# Shaping a minibinder against TsaA

A phenylalanine, the only aromatic residue at our site, sits on a strand amid aliphatic, polar and charged side chains. It belongs to TsaA, a tRNA methyltransferase from the Rhizobium/Agrobacterium group, and our sequence may cover just one domain. Every structure and binding outcome here comes from computation, and none from an assay.

Target: MKNCLVDAPLRLNELAVDAEPPSDDHITFIGTVRTPWTTTEKPPRMGERSGPICTIEILRQWRTALSGIEQYPFLEVLYWMHLSRRDLLLQCPADDGLSKGTFSIRSPIRPNPIATSIVRLESRLEGSLFVRGMDCYDNTPVLDIKPYRGLCRPLR

Starting binder, 66 residues: GKFELSEEFFKDFGKQLKDFFNFFLKNKDKGFSKEDWIQMFLSYAKTFFEDYGADELYEELKRLLQ

Here is the predicted structure of the unmutated complex.
Amino acid sequence: MKNCLVDAPLRLNELAVDAEPPSDDHITFIGTVRTPWTTTEKPPRMGERSGPICTIEILRQWRTALSGIEQYPFLEVLYWMHLSRRDLLLQCPADDGLSKGTFSIRSPIRPNPIATSIVRLESRLEGSLFVRGMDCYDNTPVLDIKPYRGLCRPLR
Amino acid sequence: GKFELSEEFFKDFGKQLKDFFNFFLKNKDKGFSKEDWIQMFLSYAKTFFEDYGADELYEELKRLLQ
């Protein structure tokens, strides 16, 4: 009932989405990734800048937020590894042979399976971003997109 | 979903094709492969077909363009 989160007027030329503001008790997916990888053809372990074209499709209500994105050759894409189990506290990935805590590794098996990739933006058509560098299955939900502001470092 | 062929569907599909063709003209010299173009088109068109409940037509289009 009482809502005082957005009391300030919009600044000149600002535009808010025509919907209720997203809430803390929901995850707002802004789109979906289209990739060539399905259950029969697995994605690479890590995306490559010379890899196949993938498409990030942005939902209609969020498309205006893409304004200006074409000036950036690289984007940071946050996506949701929705097919992963989310309940392991300790894991034993084949690569290390020893059990490790979920937060001590980069596995997509975690309570909130957020993954990131730095992708090259090749072109845009309306709500479709054509990119290279994704490493996920087709139909993976997208959480957010940000311009990449520095050189890609594996430590991030 | 149930697809019903309509004049509105054809008009909107024509707009989709026009917009993609203009995109092609603007980007034809960027070195995209045939497979890149097919993938971009199919990804762009997917939402249109879904909005009309024409998922079966989309899957046929995808199959034909392989």
């Amino acid at each position: 009932m009482k809502n005082c989160l957005v009391d300030a007027p919009l600044r000149l030329n600002e535009l808010a989405v025509d919907a209720e503001p997203p809430s803390d008790d929901h995850i707002t997916f802004i789109g979906t990734v289209r990739t060539p990888w399905t259950t029969t053809e697995k994605p690479p372990r890590m995306g490559e800048r010379s890899g196949p074209i993938c498409t990030i499709e942005i939902l209609r209500q969020w498309r205006t937020a893409l304004s200006g994105i074409e000036q950036y050759p690289f984007l940071e894409v946050l996506y949701w590894m929705h097919l992963s189990r989310r309940d392991l506290l300790l894991q034993c990935p084949a690569d290390d042979g020893l059990s490790k805590g979920t937060f001590s590794i980069r596995s997509p098996i975690r309570p909130n399976p957020i993954a990131t990739s730095i992708v090259r933006l090749e072109s845009r058509l309306e709500g479709s971003l054509f990119v290279r560098g994704m490493d996920c299955y087709d139909n993976t939900p997208v959480l957010d997109i940000k311009p990449y502001r520095g050189l890609c470092r594996p430590l991030r | 979903g149930k697809f019903e062929l309509s004049e509105e569907f054809f008009k909107d599909f024509g707009k989709q094709l026009k917009d993609f063709f203009n995109f092609f003209l603007k980007n034809k010299d960027k070195g995209f492969s045939k497979e890149d173009w097919i993938q971009m088109f199919l990804s762009y068109a997917k939402t249109f077909f879904e909005d009309y409940g024409a998922d079966e037509l989309y899957e046929e289009l995808k199959r034909l363009l392989q």

The binder presents two helices and a loop. From helix 1, Phe20 and Phe23 rest on the target's Leu125, and Phe23 also reaches that aromatic residue, Phe130. Helix 2 runs past the target's Ile53, Thr55 and Arg34. We compare each variant with the reference, the best design so far, and mutations always refer to the binder.

## 1. Asn27Met

Consider Asn27Met, which is predicted to worsen binding. Asn27, on helix 1, hydrogen-bonds to the target's Ser123, whereas methionine only grazes Ser123 and Glu122. The binder's Phe23 also loses touch with the target's Arg124. A small polar partner seems to suit this serine better than a greasy one.

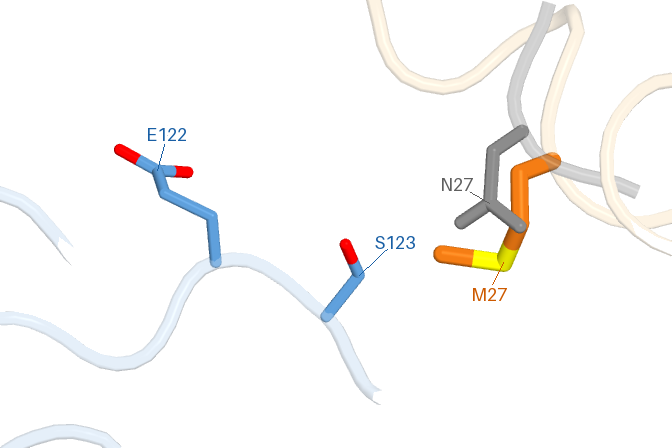
Asn27Met beside the target's Glu122 and Ser123, with the old side chain in gray, the new one in orange and target residues in blue. Dashes in these pictures mark polar contacts in a single prediction; the text goes by what most predictions agree on, which may be fewer bonds.

## 2. Lys30Tyr/Lys46Tyr

We classify Lys30Tyr/Lys46Tyr as reducing predicted affinity. In the loop, Tyr30 turns a glancing contact with the target's Glu122 into packing and a hydrogen bond. On helix 2, Tyr46 lies against the target's Arg34, as lysine does. These contacts don't explain the decline, and we cannot assign it to either mutation.

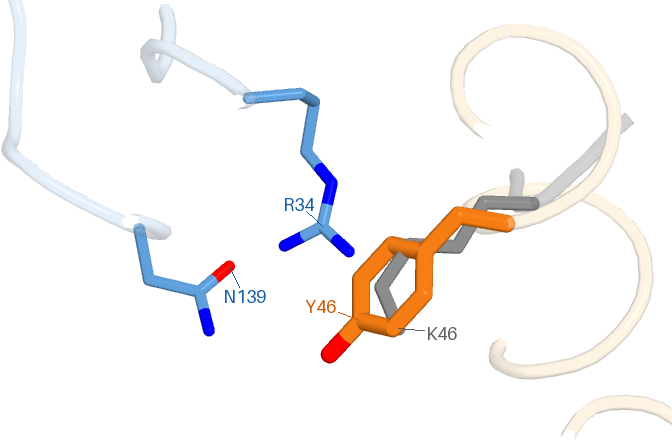
Lys46Tyr with the target's Arg34 and Asn139.

## 3. Phe23Trp/Phe32Lys

The Phe23Trp/Phe32Lys variant, built from the reference, is predicted to be by far the weaker binder. Phe23 normally nestles among the target's Ser123, Arg124, Leu125 and Phe130, while the loop's Phe32 covers the target's Ile53 and Glu122. With both replaced, the binder cannot be placed reliably. Tryptophan may be too bulky, lysine may remove needed hydrophobic cover, or both.

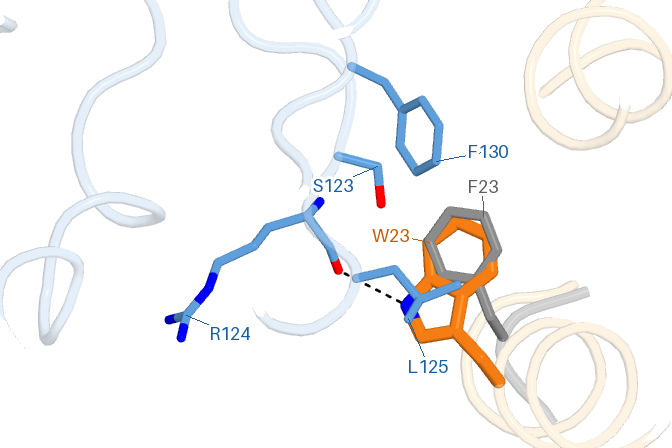
Phe23Trp with the target's Ser123, Arg124, Leu125 and Phe130.

## 4. Lys46Arg

Introduced into the binder, Lys46Arg improves the computed affinity. Arginine still lies against the target's Arg34, despite their like charges, and adds a salt bridge to Asp138 and a hydrogen bond to Asn139. Its long reach and broad guanidinium group plausibly make this possible.

The target's Arg34 gains partners too: a backbone hydrogen bond with the binder's Ser43, a hydrogen bond with Thr47 and a salt bridge with Glu50. This variant becomes our reference.

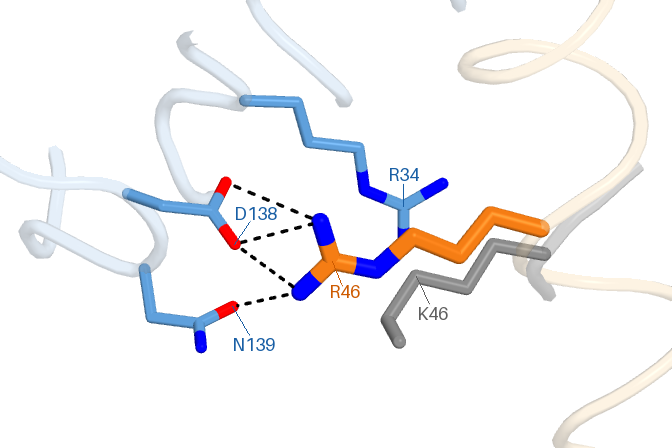
Lys46Arg with the target's Arg34, Asp138 and Asn139.

## 5. Tyr44Met/Arg46Ile

Given Tyr44Met/Arg46Ile, predicted binding drops sharply. On helix 2, Tyr44 leans on the target's Leu125, but methionine finds no lasting contact. Ile46 gives up the target's Asp138 and Asn139 and merely brushes Arg34. The binder's Phe20 also leaves Leu125, and Ser43 and Thr47 lose their hydrogen bonds to Arg34. Two patches suffer together, so we cannot divide the blame.

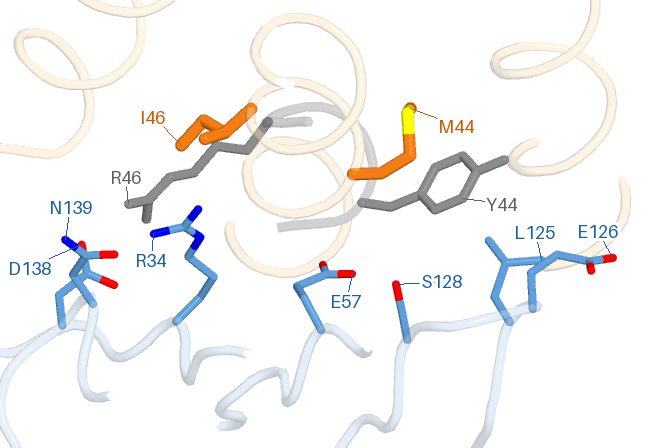
Tyr44Met/Arg46Ile with nearby target residues, including Arg34, Leu125, Asp138 and Asn139.

## 6. Gln39Leu

Now consider Gln39Leu, which leaves modelled binding about where it is. Gln39, on helix 2, skims the target's Ile53, and leucine skims both Pro52 and Ile53. The chemistry suits these nonpolar neighbors, but the contact is probably too light to matter. We keep Gln39.

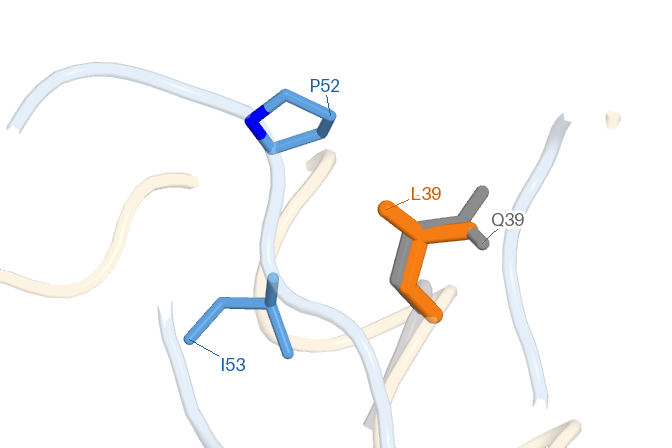
Gln39Leu with the target's Pro52 and Ile53.

## 7. Phe23Asp/Thr47Gln

Phe23Asp/Thr47Gln falls in the strongly affinity-reducing class, by prediction, and yields no dependable arrangement of the complex. Aspartate puts a charge where a ring meets the target's Leu125 and Phe130, and burying charge is generally costly. Glutamine replaces the helix 2 threonine that hydrogen-bonds to the target's Arg34. I suspect the aspartate, but this pair cannot establish that.

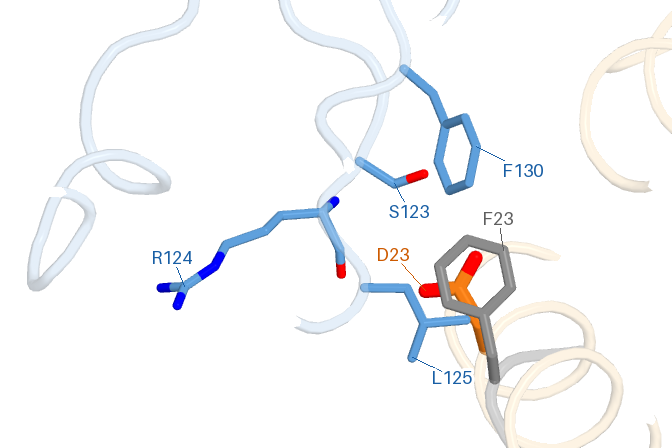
Phe23Asp with the target's Ser123, Arg124, Leu125 and Phe130.

## 8. Asp36Glu/Arg46Glu

We build Asp36Glu/Arg46Glu from the reference, and it is the weaker binder in the prediction. On helix 2, Glu36 preserves aspartate's packing on the target's Ile53 and its salt bridge to Arg132. Glu46 forms a salt bridge with the target's Arg34, which sounds attractive.

However, the links to Asp138 and Asn139 vanish, as do the bonds from the binder's Ser43, Thr47 and Glu50 to Arg34. Small gains at the binder's Lys30 and Met40 apparently do not compensate. One salt bridge seems a poor trade for a network, although Glu36 may contribute too.

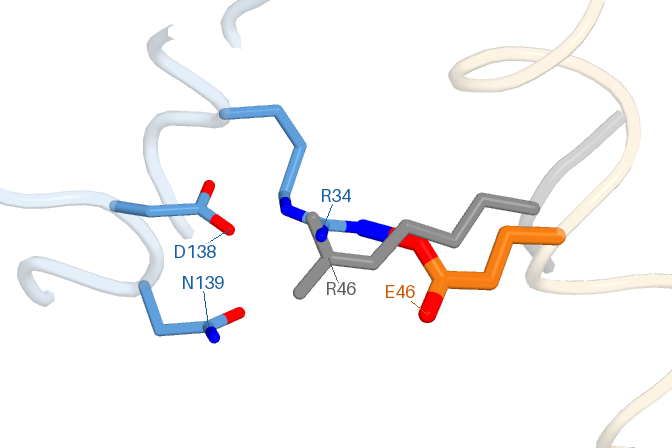
Arg46Glu with the target's Arg34, Asp138 and Asn139.

## 9. Lys30His

With Lys30His in the binder, the expected affinity is essentially conserved. Histidine hydrogen-bonds to the target's Glu122, which lysine hardly reaches. A bond from this loop may simply replace one to water, for little net gain. Lys30 stays.

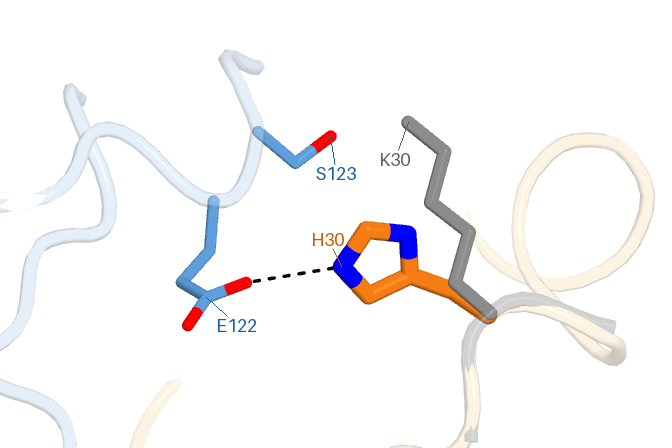
Lys30His with the target's Glu122 and Ser123.

## 10. Ala45Ile

Given Ala45Ile, computed binding stays roughly level. Neither side chain at this helix 2 position makes sustained contact with the target, so the extra hydrophobic surface has nothing there to engage. We retain alanine.

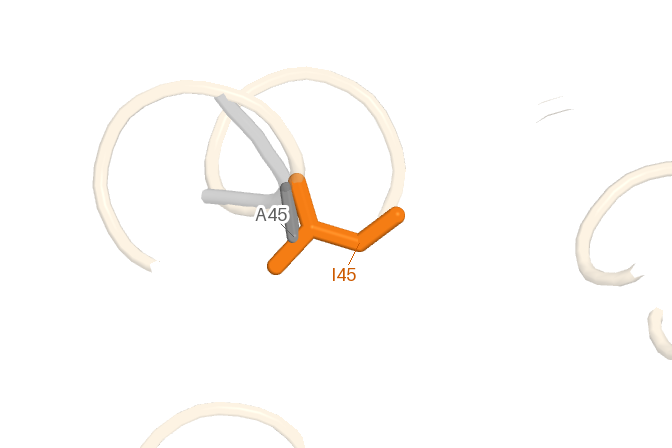
Ala45Ile, with no target residue near enough to draw.

## 11. Phe32Trp

Take Phe32Trp, which is predicted to leave binding much the same. The larger loop residue keeps its packing on the target's Glu122, adds a hydrogen bond to it and reaches Ser123. The binder's Met40 gains contact with the target's Ile53, but Asn27 loses its bond to Ser123. Gains and losses may cancel, and the reference stands.

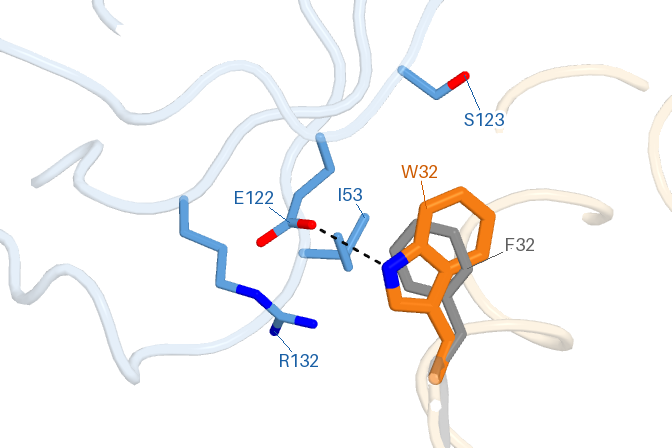
Phe32Trp with the target's Ile53, Glu122, Ser123 and Arg132.

## 12. Met40Ile

For Met40Ile, the predicted classification is affinity-reducing. Both residues pack from helix 2 against the target's Phe130. With isoleucine, the binder's Lys30 gains a hydrogen bond to the target's Glu122 backbone, but Ser43 and Thr47 lose theirs to Arg34. A branched, less flexible side chain may seat the helix differently.

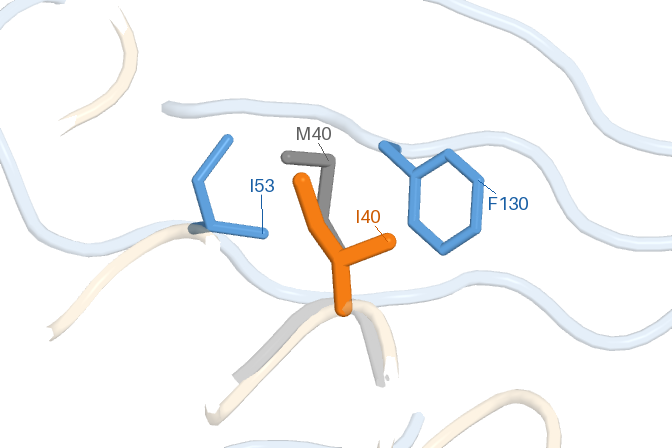
Met40Ile with the target's Ile53 and Phe130.

## 13. Phe23Tyr

The Phe23Tyr variant is expected to bind more weakly than the reference. The ring still meets the target's Ser123, Leu125 and Phe130, and tyrosine hydrogen-bonds to Ser123. Yet contact with Arg124 disappears, along with the bond from the binder's Asn27 to Ser123. The hydroxyl appears to displace an existing partner while disturbing the fit.

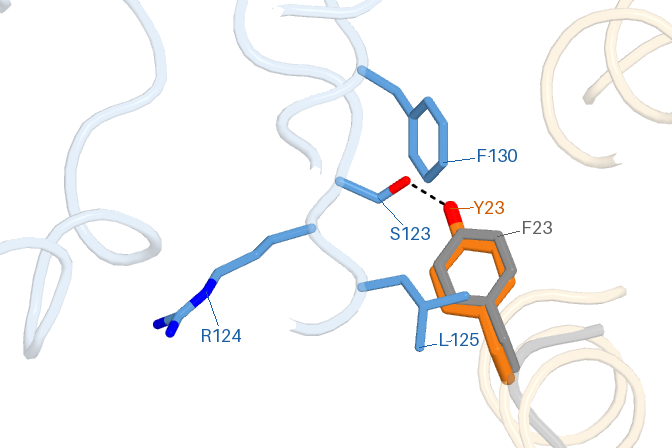
Phe23Tyr with the target's Ser123, Arg124, Leu125 and Phe130.

## 14. Met40Gln

Introducing Met40Gln compromises the modelled affinity. Glutamine touches the target's Ile53 as well as Phe130 and hydrogen-bonds to Ser123, while the binder's Lys30 bonds to the Glu122 backbone. Once again, Asn27 loses Ser123. Taken with isoleucine, this suggests that position 40 needs a side chain that is both nonpolar and flexible.

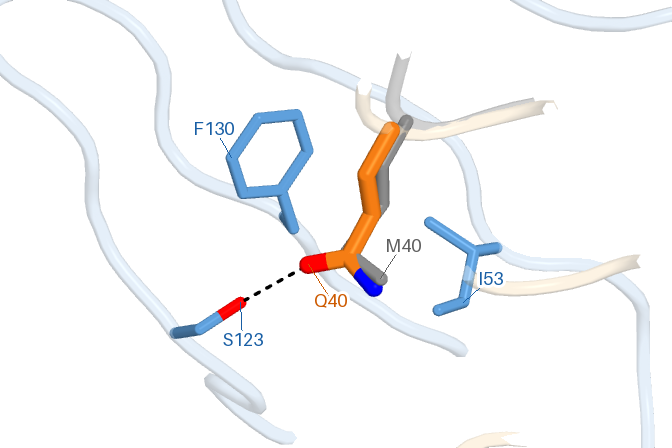
Met40Gln with the target's Ile53, Ser123 and Phe130.

## 15. Asp19Lys

Given Asp19Lys, predicted binding rises. On helix 1, Asp19 holds a negative charge close to the target's Glu126. Lysine packs against that glutamate and forms a salt bridge, so repulsion presumably gives way to attraction. We carry Lys19 into the reference.

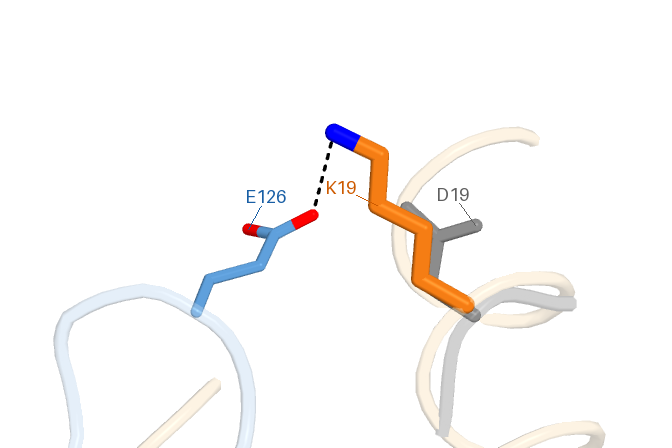
Asp19Lys with the target's Glu126.

## 16. Gln39Leu/Ser43Gly

Consider Gln39Leu/Ser43Gly, which is predicted to improve binding. Leu39 now packs properly on the target's Ile53. Gly43 gives up serine's packing on the target's Arg34 and Thr55 and its hydrogen bond to Thr55, but keeps the backbone bond to Arg34.

Removing the side chain may let helix 2 settle closer and bring leucine into play. Leucine alone is neutral on an earlier reference, but glycine is never tested alone, so the credit belongs to the pair. We keep both.

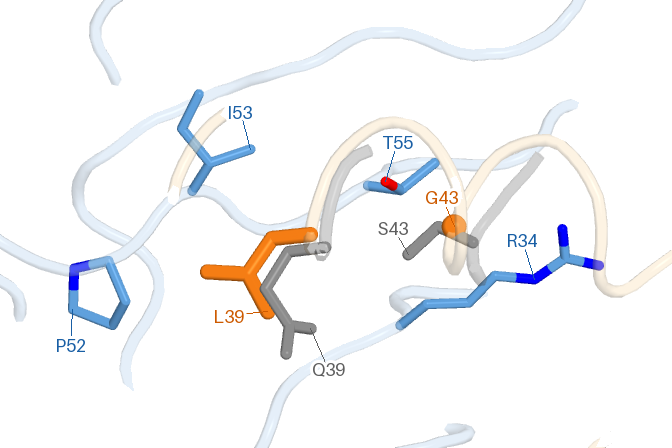
Gln39Leu/Ser43Gly with the target's Arg34, Pro52, Ile53 and Thr55.

## What this target asks of a binder

Our best design carries Asp19Lys/Gln39Leu/Ser43Gly/Lys46Arg. It is predicted to bind far better than the start, with a confidently modelled interface.

Final binder: GKFELSEEFFKDFGKQLKKFFNFFLKNKDKGFSKEDWILMFLGYARTFFEDYGADELYEELKRLLQ

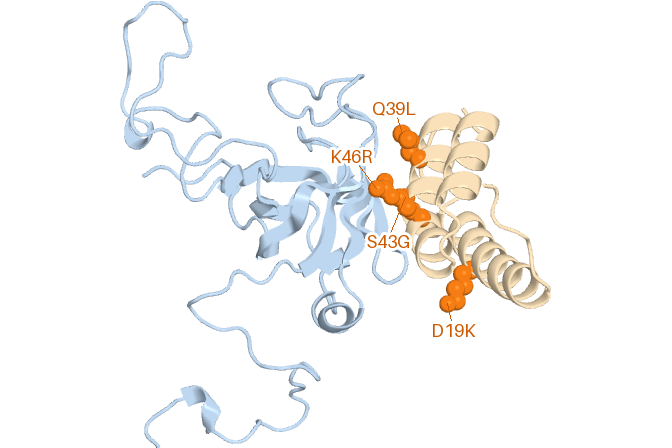
The final complex, with the target in pale blue, the binder in pale orange and the changed side chains as orange spheres.

The predictions favor a hydrophobic center, with the binder's Phe20, Phe23, Met40 and Tyr44 covering the target's Leu125 and Phe130. Position 23 does best as phenylalanine, and position 40 as methionine. Alongside, they favor Leu39 on the target's Ile53, paired with glycine at 43, and accept either phenylalanine or tryptophan at 32.

Around that center, they favor matched polar partners: the binder's Lys19 for Glu126, Asn27 for Ser123 and Asp36 for Arg132. Arginine at 46 reaches the target's Asp138 and Asn139, while Gly43, Thr47 and Glu50 hold Arg34.

They disfavor an acid facing the target's Glu126, added polarity at binder positions 23 or 40, and a methionine in place of Asn27. Above all, they caution against counting a new bond as a gain before checking which existing bonds it displaces.